A nanobody against a DUF2158 domain-containing protein, edit by edit

A tryptophan within reach of a binder is the most distinctive feature of this site. It is large, flat and mostly nonpolar, and a phenylalanine sits right beside it in the sequence. The protein that carries them is the target, a DUF2158 domain-containing protein from Snodgrassella, possibly shown here as a single domain. The binder is a nanobody, which meets its target mainly through three loops, CDR1, CDR2 and CDR3. All structures and binding outcomes here are computed, not measured.

Target sequence: MNYPNGDEIRAGDILGLEGGMTGLVLCSFDSKDYLPEFDYEFWIDTCKTGIMVDTDVAGLIHYSEPNSNFKLLKRKSKNSLNTSVF
Starting nanobody: QVQLQESGGGLVQPGGSLRLSCAASGRNFRYAAMSWFRQAPGKEREFVATANGSGGRTFYADSVQGRFTVSRDNAKNTVYLQMNSLKPEDTAVYYCAISAISAGSGPIDYWGQGTQVTVSS

Computed backbone of the complex, before any changes:
């Protein structure tokens, strides 16, 4: 799954969403790219494709289709996110 | 499969307090939203509170704001509901849930079996 400009969405991205909502990309199911402690094996059977996003106001949202509102706000290395206490 | 086990329900007098617990087992739900719902006799199940996995954000129904506190311990895969200043209107079966939303498909919820809370003089 890609941003509107064609760049790949990666786990660890902070993305902008509709209505000023923001989120942390936990997983890209399409590329099997996910943060540590994300339970890929549990969610893949229900979600199948797309991305899982931990949003600031709506909890977990799974997007199966690209969204024209997706905007990369910040890209963090997965190692930096791993050292953050949960 | 995920298993949710609620505990801490019981009978309490008005103005009293209870603390509910819900342990998730079988899976790590570090990032999942963990929520409380309740259902009173003859009514639909209603939202009470949620604790998001990331950032520790919490949300409450207006009817419990200021009286109930939701928290979670990610190391134990456990969510808690501290209920203070209890009223007869709080009498219900309280359910724990693991939640997400699939855009265009709707809610994804995994429910516990519930624990009874009764507030009566």
């Amino acid at each position: 799954m890609n941003y509107p400009n064609g760049d790949e969405i990666r786990a660890g991205d902070i993305l902008g969403l509709e209505g000023g909502m923001t989120g942390l990309v936990l997983c890209s199911f399409d590329s099997k790219d996910y943060l540590p402690e994300f339970d890929y094996e549990f969610w893949i059977d229900t979600c199948k494709t797309g991305i899982m996003v931990d949003t600031d106001v709506a909890g977990l949202i799974h997007y199966s289709e690209p969204n024209s509102n997706f905007k990369l706000l910040k890209r963090k290395s997965k190692n930096s996110l791993n050292t953050s206490v949960f | 499969q995920v298993q949710l086990q609620e505990s801490g329900g019981g009978l309490v007098q008005p103005g009293g307090s209870l603390r509910l617990s819900c342990a998730a087992s079988g899976r790590n739900f570090r990032y999942a939203a963990m929520s409380w719902f309740r259902q009173a006799p003859g009514k639909e199940r209603e939202f009470v509170a949620t604790a998001n996995g990331s950032g520790g954000r919490t949300f409450y129904a207006d009817s419990v704001q200021g009286r109930f506190t939701v928290s979670r311990d990610n190391a134990k895969n456990t969510v808690y509901l501290q209920m203070n200043s209890l009223k007869p209107e709080d009498t219900a079966v309280y359910y724990c849930a693991i939640s997400a939303i699939s855009a265009g498909s709707g809610p994804i919820d995994y429910w516990g079996q519930g624990t009874q809370v009764t507030v009566s003089s």

Residues are numbered sequentially along each chain, not by an antibody scheme. The tryptophan is target Trp43, and its neighbor is Phe42. On one side lie the acidic residues Glu37 and Asp39; on another, the strand residues Leu60, His62 and Tyr63. The starting nanobody is the first running best, and each mutant is compared with whichever design holds that place.

The first edit is Tyr31 to His, in CDR1. In the modelled complex, Tyr31 lies against target Leu26, Glu37 and Phe38. The mutant is predicted to bind worse, and the running best stays as it is. The new side chain's position is too uncertain to read its contacts. A likely reason is that histidine, smaller and more polar than tyrosine, covers the nonpolar Leu26 and Phe38 less well.

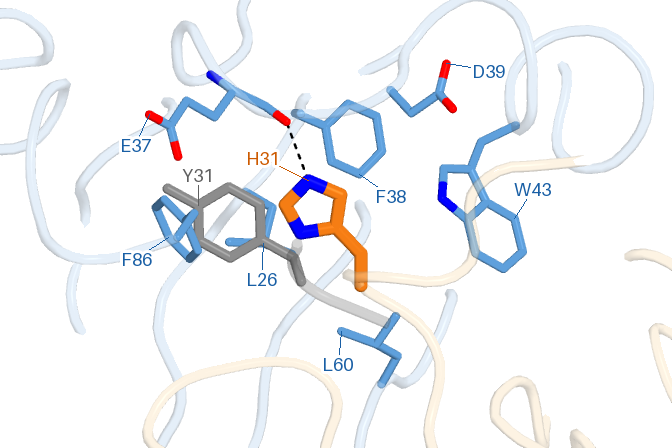
Tyr31 to His, with the old side chain gray, the new one orange and target residues, including Leu26, Glu37 and Phe38, blue. Only one of the repeated predictions is pictured each time, with dashes for its possible hydrogen bonds; the description keeps to bonds found in a majority of the models.

The next mutant carries two CDR2 edits, Asn52 to Tyr and Gly53 to Lys. Asn52 only brushes target Thr55, Asp56 and Gly59, while Gly53 grazes Asp54. In silico, the pair underperforms the running best and is not kept. Neither new side chain is placed reliably, so the contacts offer no explanation. Lysine's positive charge near Asp54 might look attractive, but the two edits cannot be judged separately.

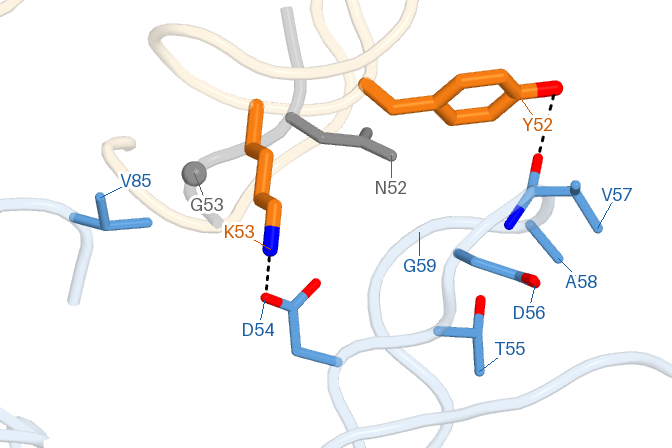
Asn52 to Tyr and Gly53 to Lys, near target Asp54, Thr55, Asp56 and Gly59.

In CDR1, Arg27 to Tyr replaces a residue that forms a salt bridge with target Asp39 and packs against Phe42. The result is a predicted gain, and Tyr27 is carried forward. Tyr27 still packs on Asp39 and Phe42 and adds a hydrogen bond to Trp43. Nearby, the binder's Asn28 picks up contacts with Glu37 and Asp39, while Phe29 loses its packing on Phe42 and Tyr110 its packing on Trp43. The aromatic ring probably suits this aromatic patch well enough to outweigh the lost salt bridge.

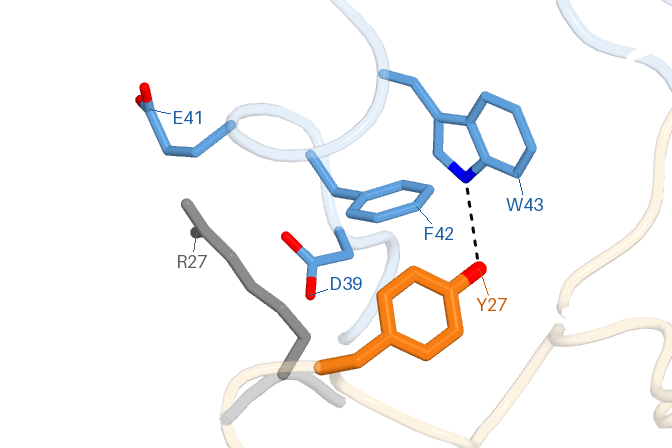
Arg27 to Tyr, beside target Asp39, Phe42 and Trp43.

The edit Ser102 to Gln falls in CDR3, where the serine hydrogen-bonds to target His62. This mutant is predicted to bind far worse, so Ser102 stays. The model does not settle on a dependable position for the glutamine. Both side chains are polar, so size is the more likely problem: the longer one may not fit where the small serine does.

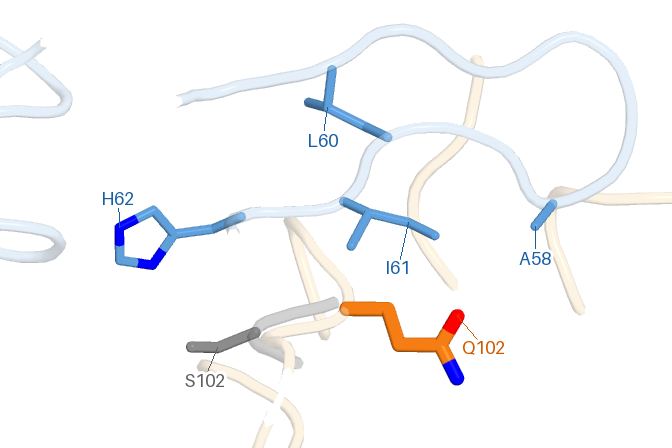
Ser102 to Gln, close to target Leu60, Ile61 and His62.

Two positions earlier in the same loop, Ala100 to Val changes a small residue packed against target Trp43, Met52 and Leu60. A large predicted loss follows, and the edit is dropped. Valine's contacts cannot be read with confidence. Since valine is also nonpolar, its extra bulk is the likelier cause, which would suggest that there is little spare room here.

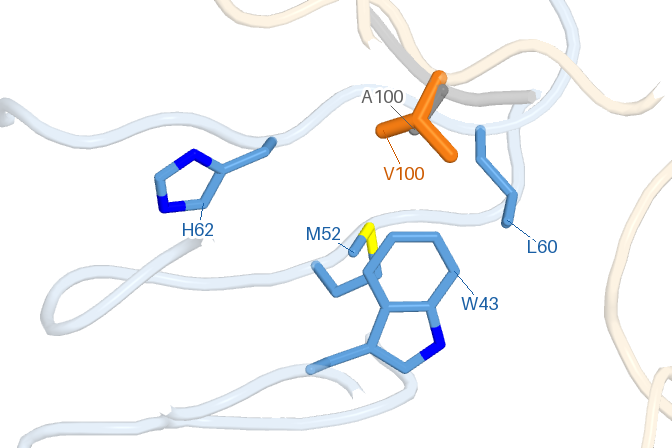
Ala100 to Val, facing target Trp43, Met52 and Leu60.

Ile98 to Trp is also a CDR3 edit. Ile98 packs on both target Phe42 and Trp43. In silico, the mutant falls far short of the running best, which keeps its isoleucine. The tryptophan has no trustworthy modelled position. Although an aromatic residue could in principle suit aromatic neighbors, this one is probably too large for the space isoleucine fills.

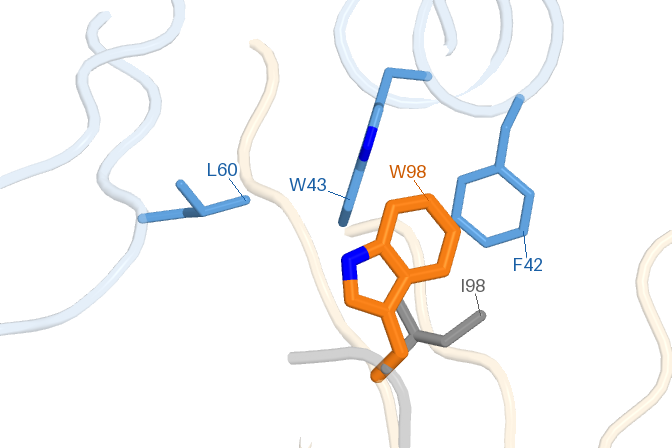
Ile98 to Trp, with the variant laid onto the earlier design's pose, near target Phe42, Trp43 and Leu60.

Gly104 to Gln moves to a part of CDR3 where the old residue makes no steady contact with the target. The mutant outperforms the running best in silico and takes its place. Gln104 now hydrogen-bonds to both the side chain and the backbone of target Ser64, and packs on Ser64 and Glu65. Ser102 loses its hydrogen bond to His62 in exchange. The gain plausibly comes from a polar side chain reaching a polar stretch that glycine leaves uncovered.

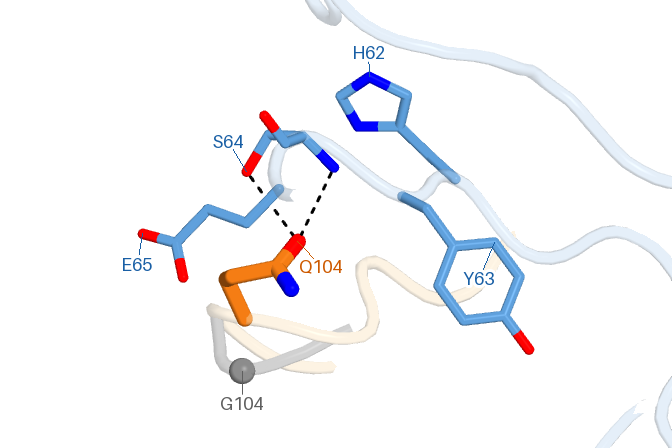
Gly104 to Gln, by target Ser64 and Glu65.

Tyr110 to Phe removes a single hydroxyl group near the end of CDR3. In the running best, Tyr110 packs on target Phe42. The prediction is essentially unchanged, and the tyrosine is retained. Phe110 packs on Phe42 and also on Trp43. The ring probably does most of the work here, with the hydroxyl adding little.

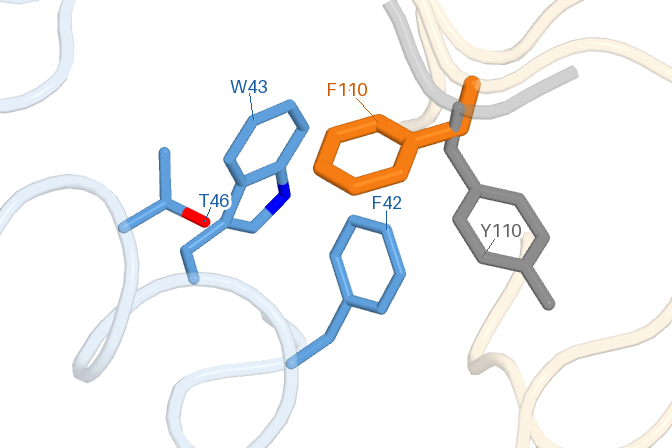
Tyr110 to Phe, next to target Phe42, Trp43 and Thr46.

The following mutant joins Asn28 to Thr in CDR1 with Gln104 to Asp in CDR3. Asn28 hydrogen-bonds to the backbone of target Glu37, packs on Glu37 and Asp39, and bonds to Asp39 through its own backbone. Gln104 has the Ser64 and Glu65 contacts described above. Together the edits bring a predicted loss, and neither is adopted. Thr28 keeps its backbone bond to Asp39 and its packing on Glu37 but loses the rest; Asp104 keeps only a hydrogen bond to Ser64. A negative charge near Glu65 may be unwelcome, though the shares of the two edits remain unknown.

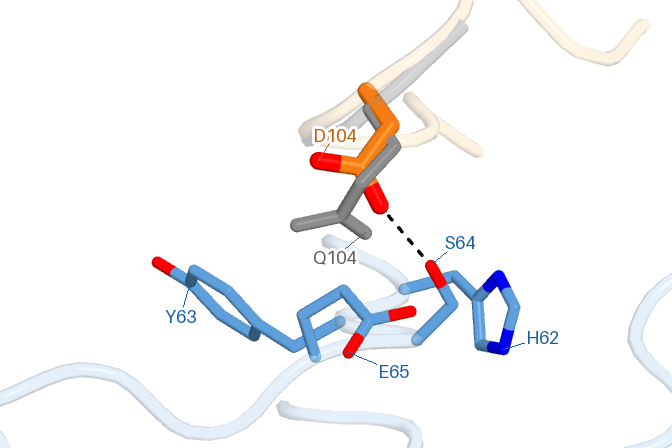
Gln104 to Asp, around target Ser64 and Glu65.

Ser102 to Gly and Ala103 to Pro come as a pair in CDR3. Ser102 now has only slight contact with target His62, while Ala103 shares a backbone-to-backbone hydrogen bond with His62 and packs on Tyr63. The double mutant is predicted to bind far worse and is set aside. Pro103 still packs on Tyr63, but the backbone bond to His62 is gone, as is Gln104's packing on Ser64. Proline's backbone has no N–H to offer, which may contribute, but the trial cannot separate the two edits.

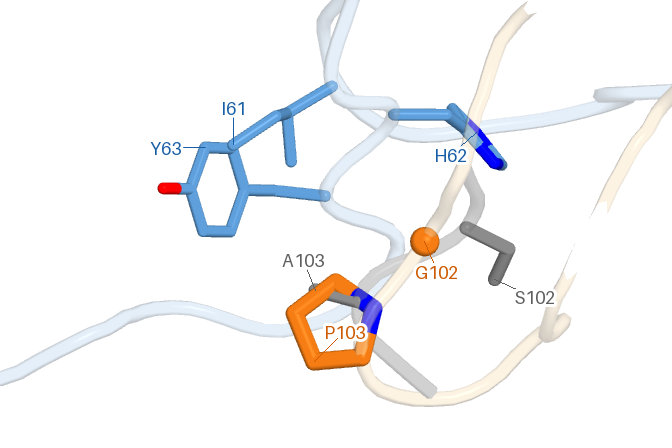
Ser102 to Gly and Ala103 to Pro, alongside target His62 and Tyr63.

Further along CDR3, Ile108 to Thr alters a residue that packs on target Thr46. The mutant underperforms by a wide margin in silico, and Ile108 remains. Thr108 has only light contact with Trp43 and Thr46. The likely reason is that threonine is smaller and more polar, and so gives up nonpolar packing.

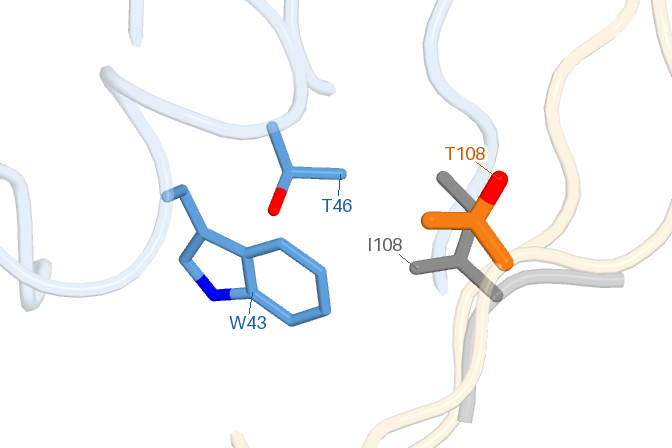
Ile108 to Thr, near target Trp43 and Thr46.

Two CDR1 edits arrive together: Asn28 to Arg and Ala33 to Val. Asn28 has the Glu37 and Asp39 contacts already described, and Ala33 just reaches target Leu60. The double mutant is predicted to bind better and becomes the running best, with both edits carried forward. Arg28 packs on Glu37 and Asp39 and keeps the backbone bond to Asp39, but not the side-chain bond to Glu37's backbone. Val33 packs on Gly59 and Leu60. Elsewhere, the binder's Arg30 loses a salt bridge with Glu37, and Phe59 its packing on Val57. Positive charge near two acids and added nonpolar surface near Leu60 are both plausible contributors, but their shares are unresolved.

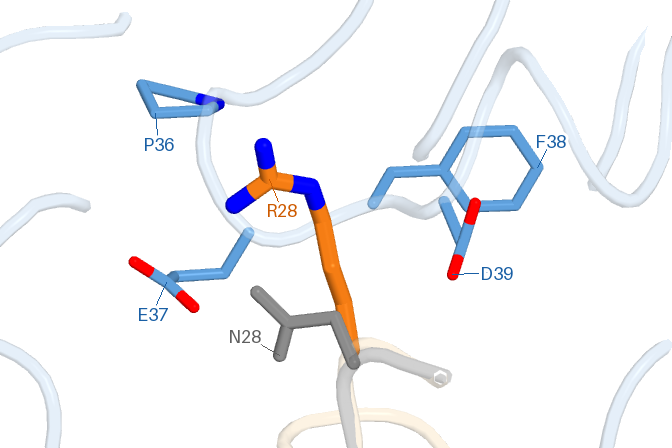
Asn28 to Arg, among target Glu37, Phe38 and Asp39.

Ile98 to Val now appears with Ala103 to Leu. As before, Ile98 packs on target Phe42 and Trp43, and Ala103 bonds to His62 through its backbone and packs on Tyr63. A large predicted loss results, and both old residues stay. Yet Val98 keeps its packing, Leu103 keeps the backbone bond and packs on Ile61 and Tyr63, and Ser102 regains its bond to His62. The contacts do not explain this outcome, nor can it be assigned to either edit.

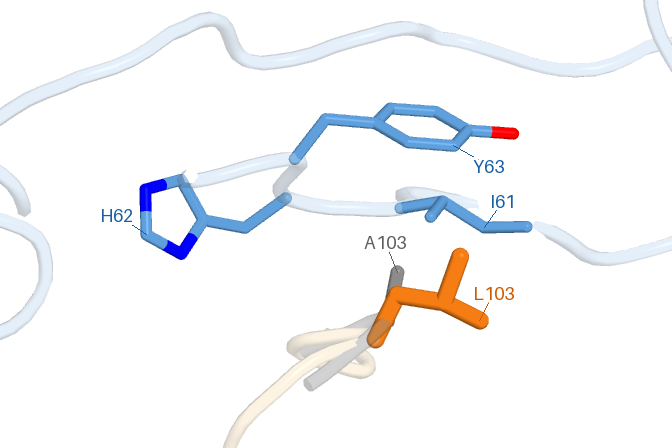
Ala103 to Leu, against target Ile61, His62 and Tyr63.

Ser99 to Gly affects a CDR3 residue that lightly touches target Trp43 and Leu60. The mutant is predicted to bind worse, leaving the running best unchanged. Gly99 makes the same light contacts, so they give no reason for the loss.

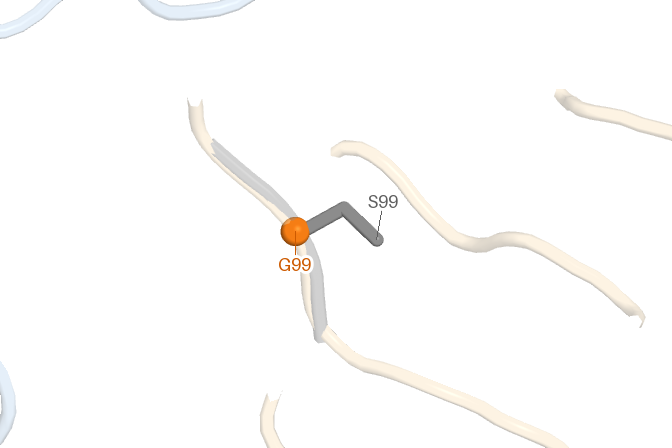
Ser99 to Gly, where no target residue is close enough to be drawn.

Another CDR3 pair combines Ile98 to Asp with Ser102 to Gly. Ile98 packs on target Phe42 and Trp43; Ser102 only skims His62. In silico, this mutant does far worse than the running best and is rejected. Asp98 barely meets Phe42 and Trp43, and Gly102 still only skims His62. Tyr110 gains contacts with Trp43 and Thr46, while Tyr27 loses its bond to Trp43 and Gln104 its packing on Ser64. A charged side chain is probably a poor match for the aromatic pair, though Gly102 may also play a part.

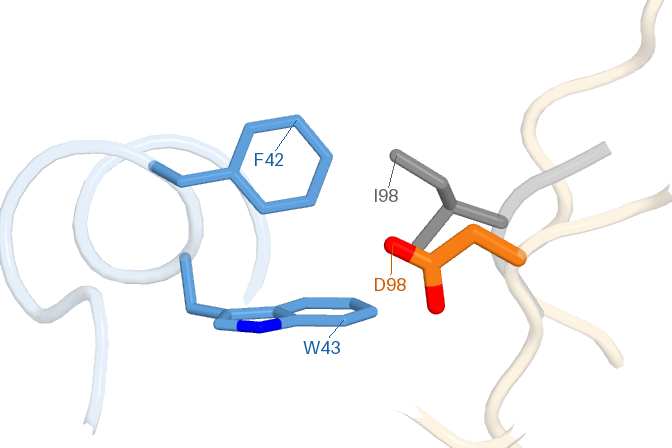
Ile98 to Asp, opposite target Phe42 and Trp43.

Phe59 to Lys lies in CDR2, where the phenylalanine has little more than a passing contact with target Val57. The predicted binding is about the same, and the running best keeps Phe59. Lys59 has no steady contact with the target. With so little contact to lose, a neutral result is unsurprising.

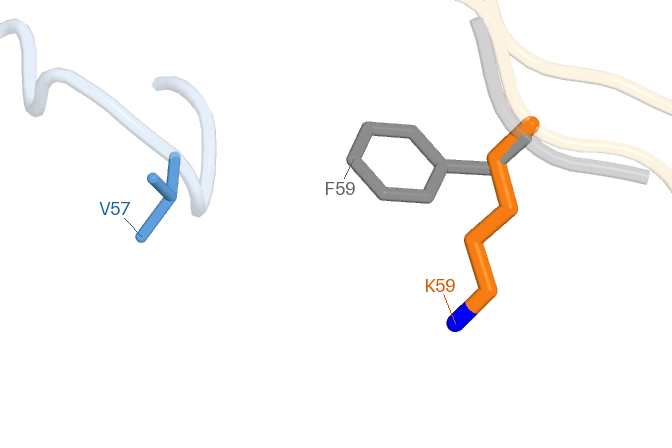
Phe59 to Lys, near target Val57.

The overall best is therefore the starting nanobody with four edits: Arg27 to Tyr, Asn28 to Arg, Ala33 to Val and Gly104 to Gln. It is predicted to bind far better than the start.

Final nanobody: QVQLQESGGGLVQPGGSLRLSCAASGYRFRYAVMSWFRQAPGKEREFVATANGSGGRTFYADSVQGRFTVSRDNAKNTVYLQMNSLKPEDTAVYYCAISAISAQSGPIDYWGQGTQVTVSS

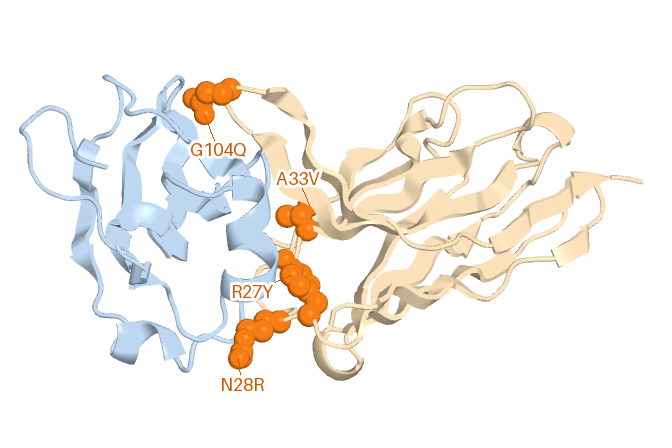
The whole final complex, with the target pale blue, the binder pale orange and the side chains that differ from the start shown as orange spheres.

What does this target want from a binder? Around Phe42 and Trp43, the predictions favor nonpolar and aromatic side chains of the right size: Tyr27, an aromatic residue at 110, Ile108, and Ile98, where every replacement tried does far worse, although only tryptophan was tried alone. Position 100 favors a small alanine. Near Glu37 and Asp39, Tyr31 is preferred to histidine, and Arg28 is favored in combination with Val33. Along the strand, Ser102 and Ala103 are best left as they are; a longer glutamine at 102 is clearly disfavored, while the other changes at these two positions were tried only in pairs. At 104, glutamine is favored for reaching Ser64 and Glu65, whereas aspartate appears only in a losing pair. Position 59 tolerates change. The predictions advise against extra bulk at 98 or 100 and loss of nonpolar surface at 108, and they warn that preserved contacts alone do not guarantee a good result.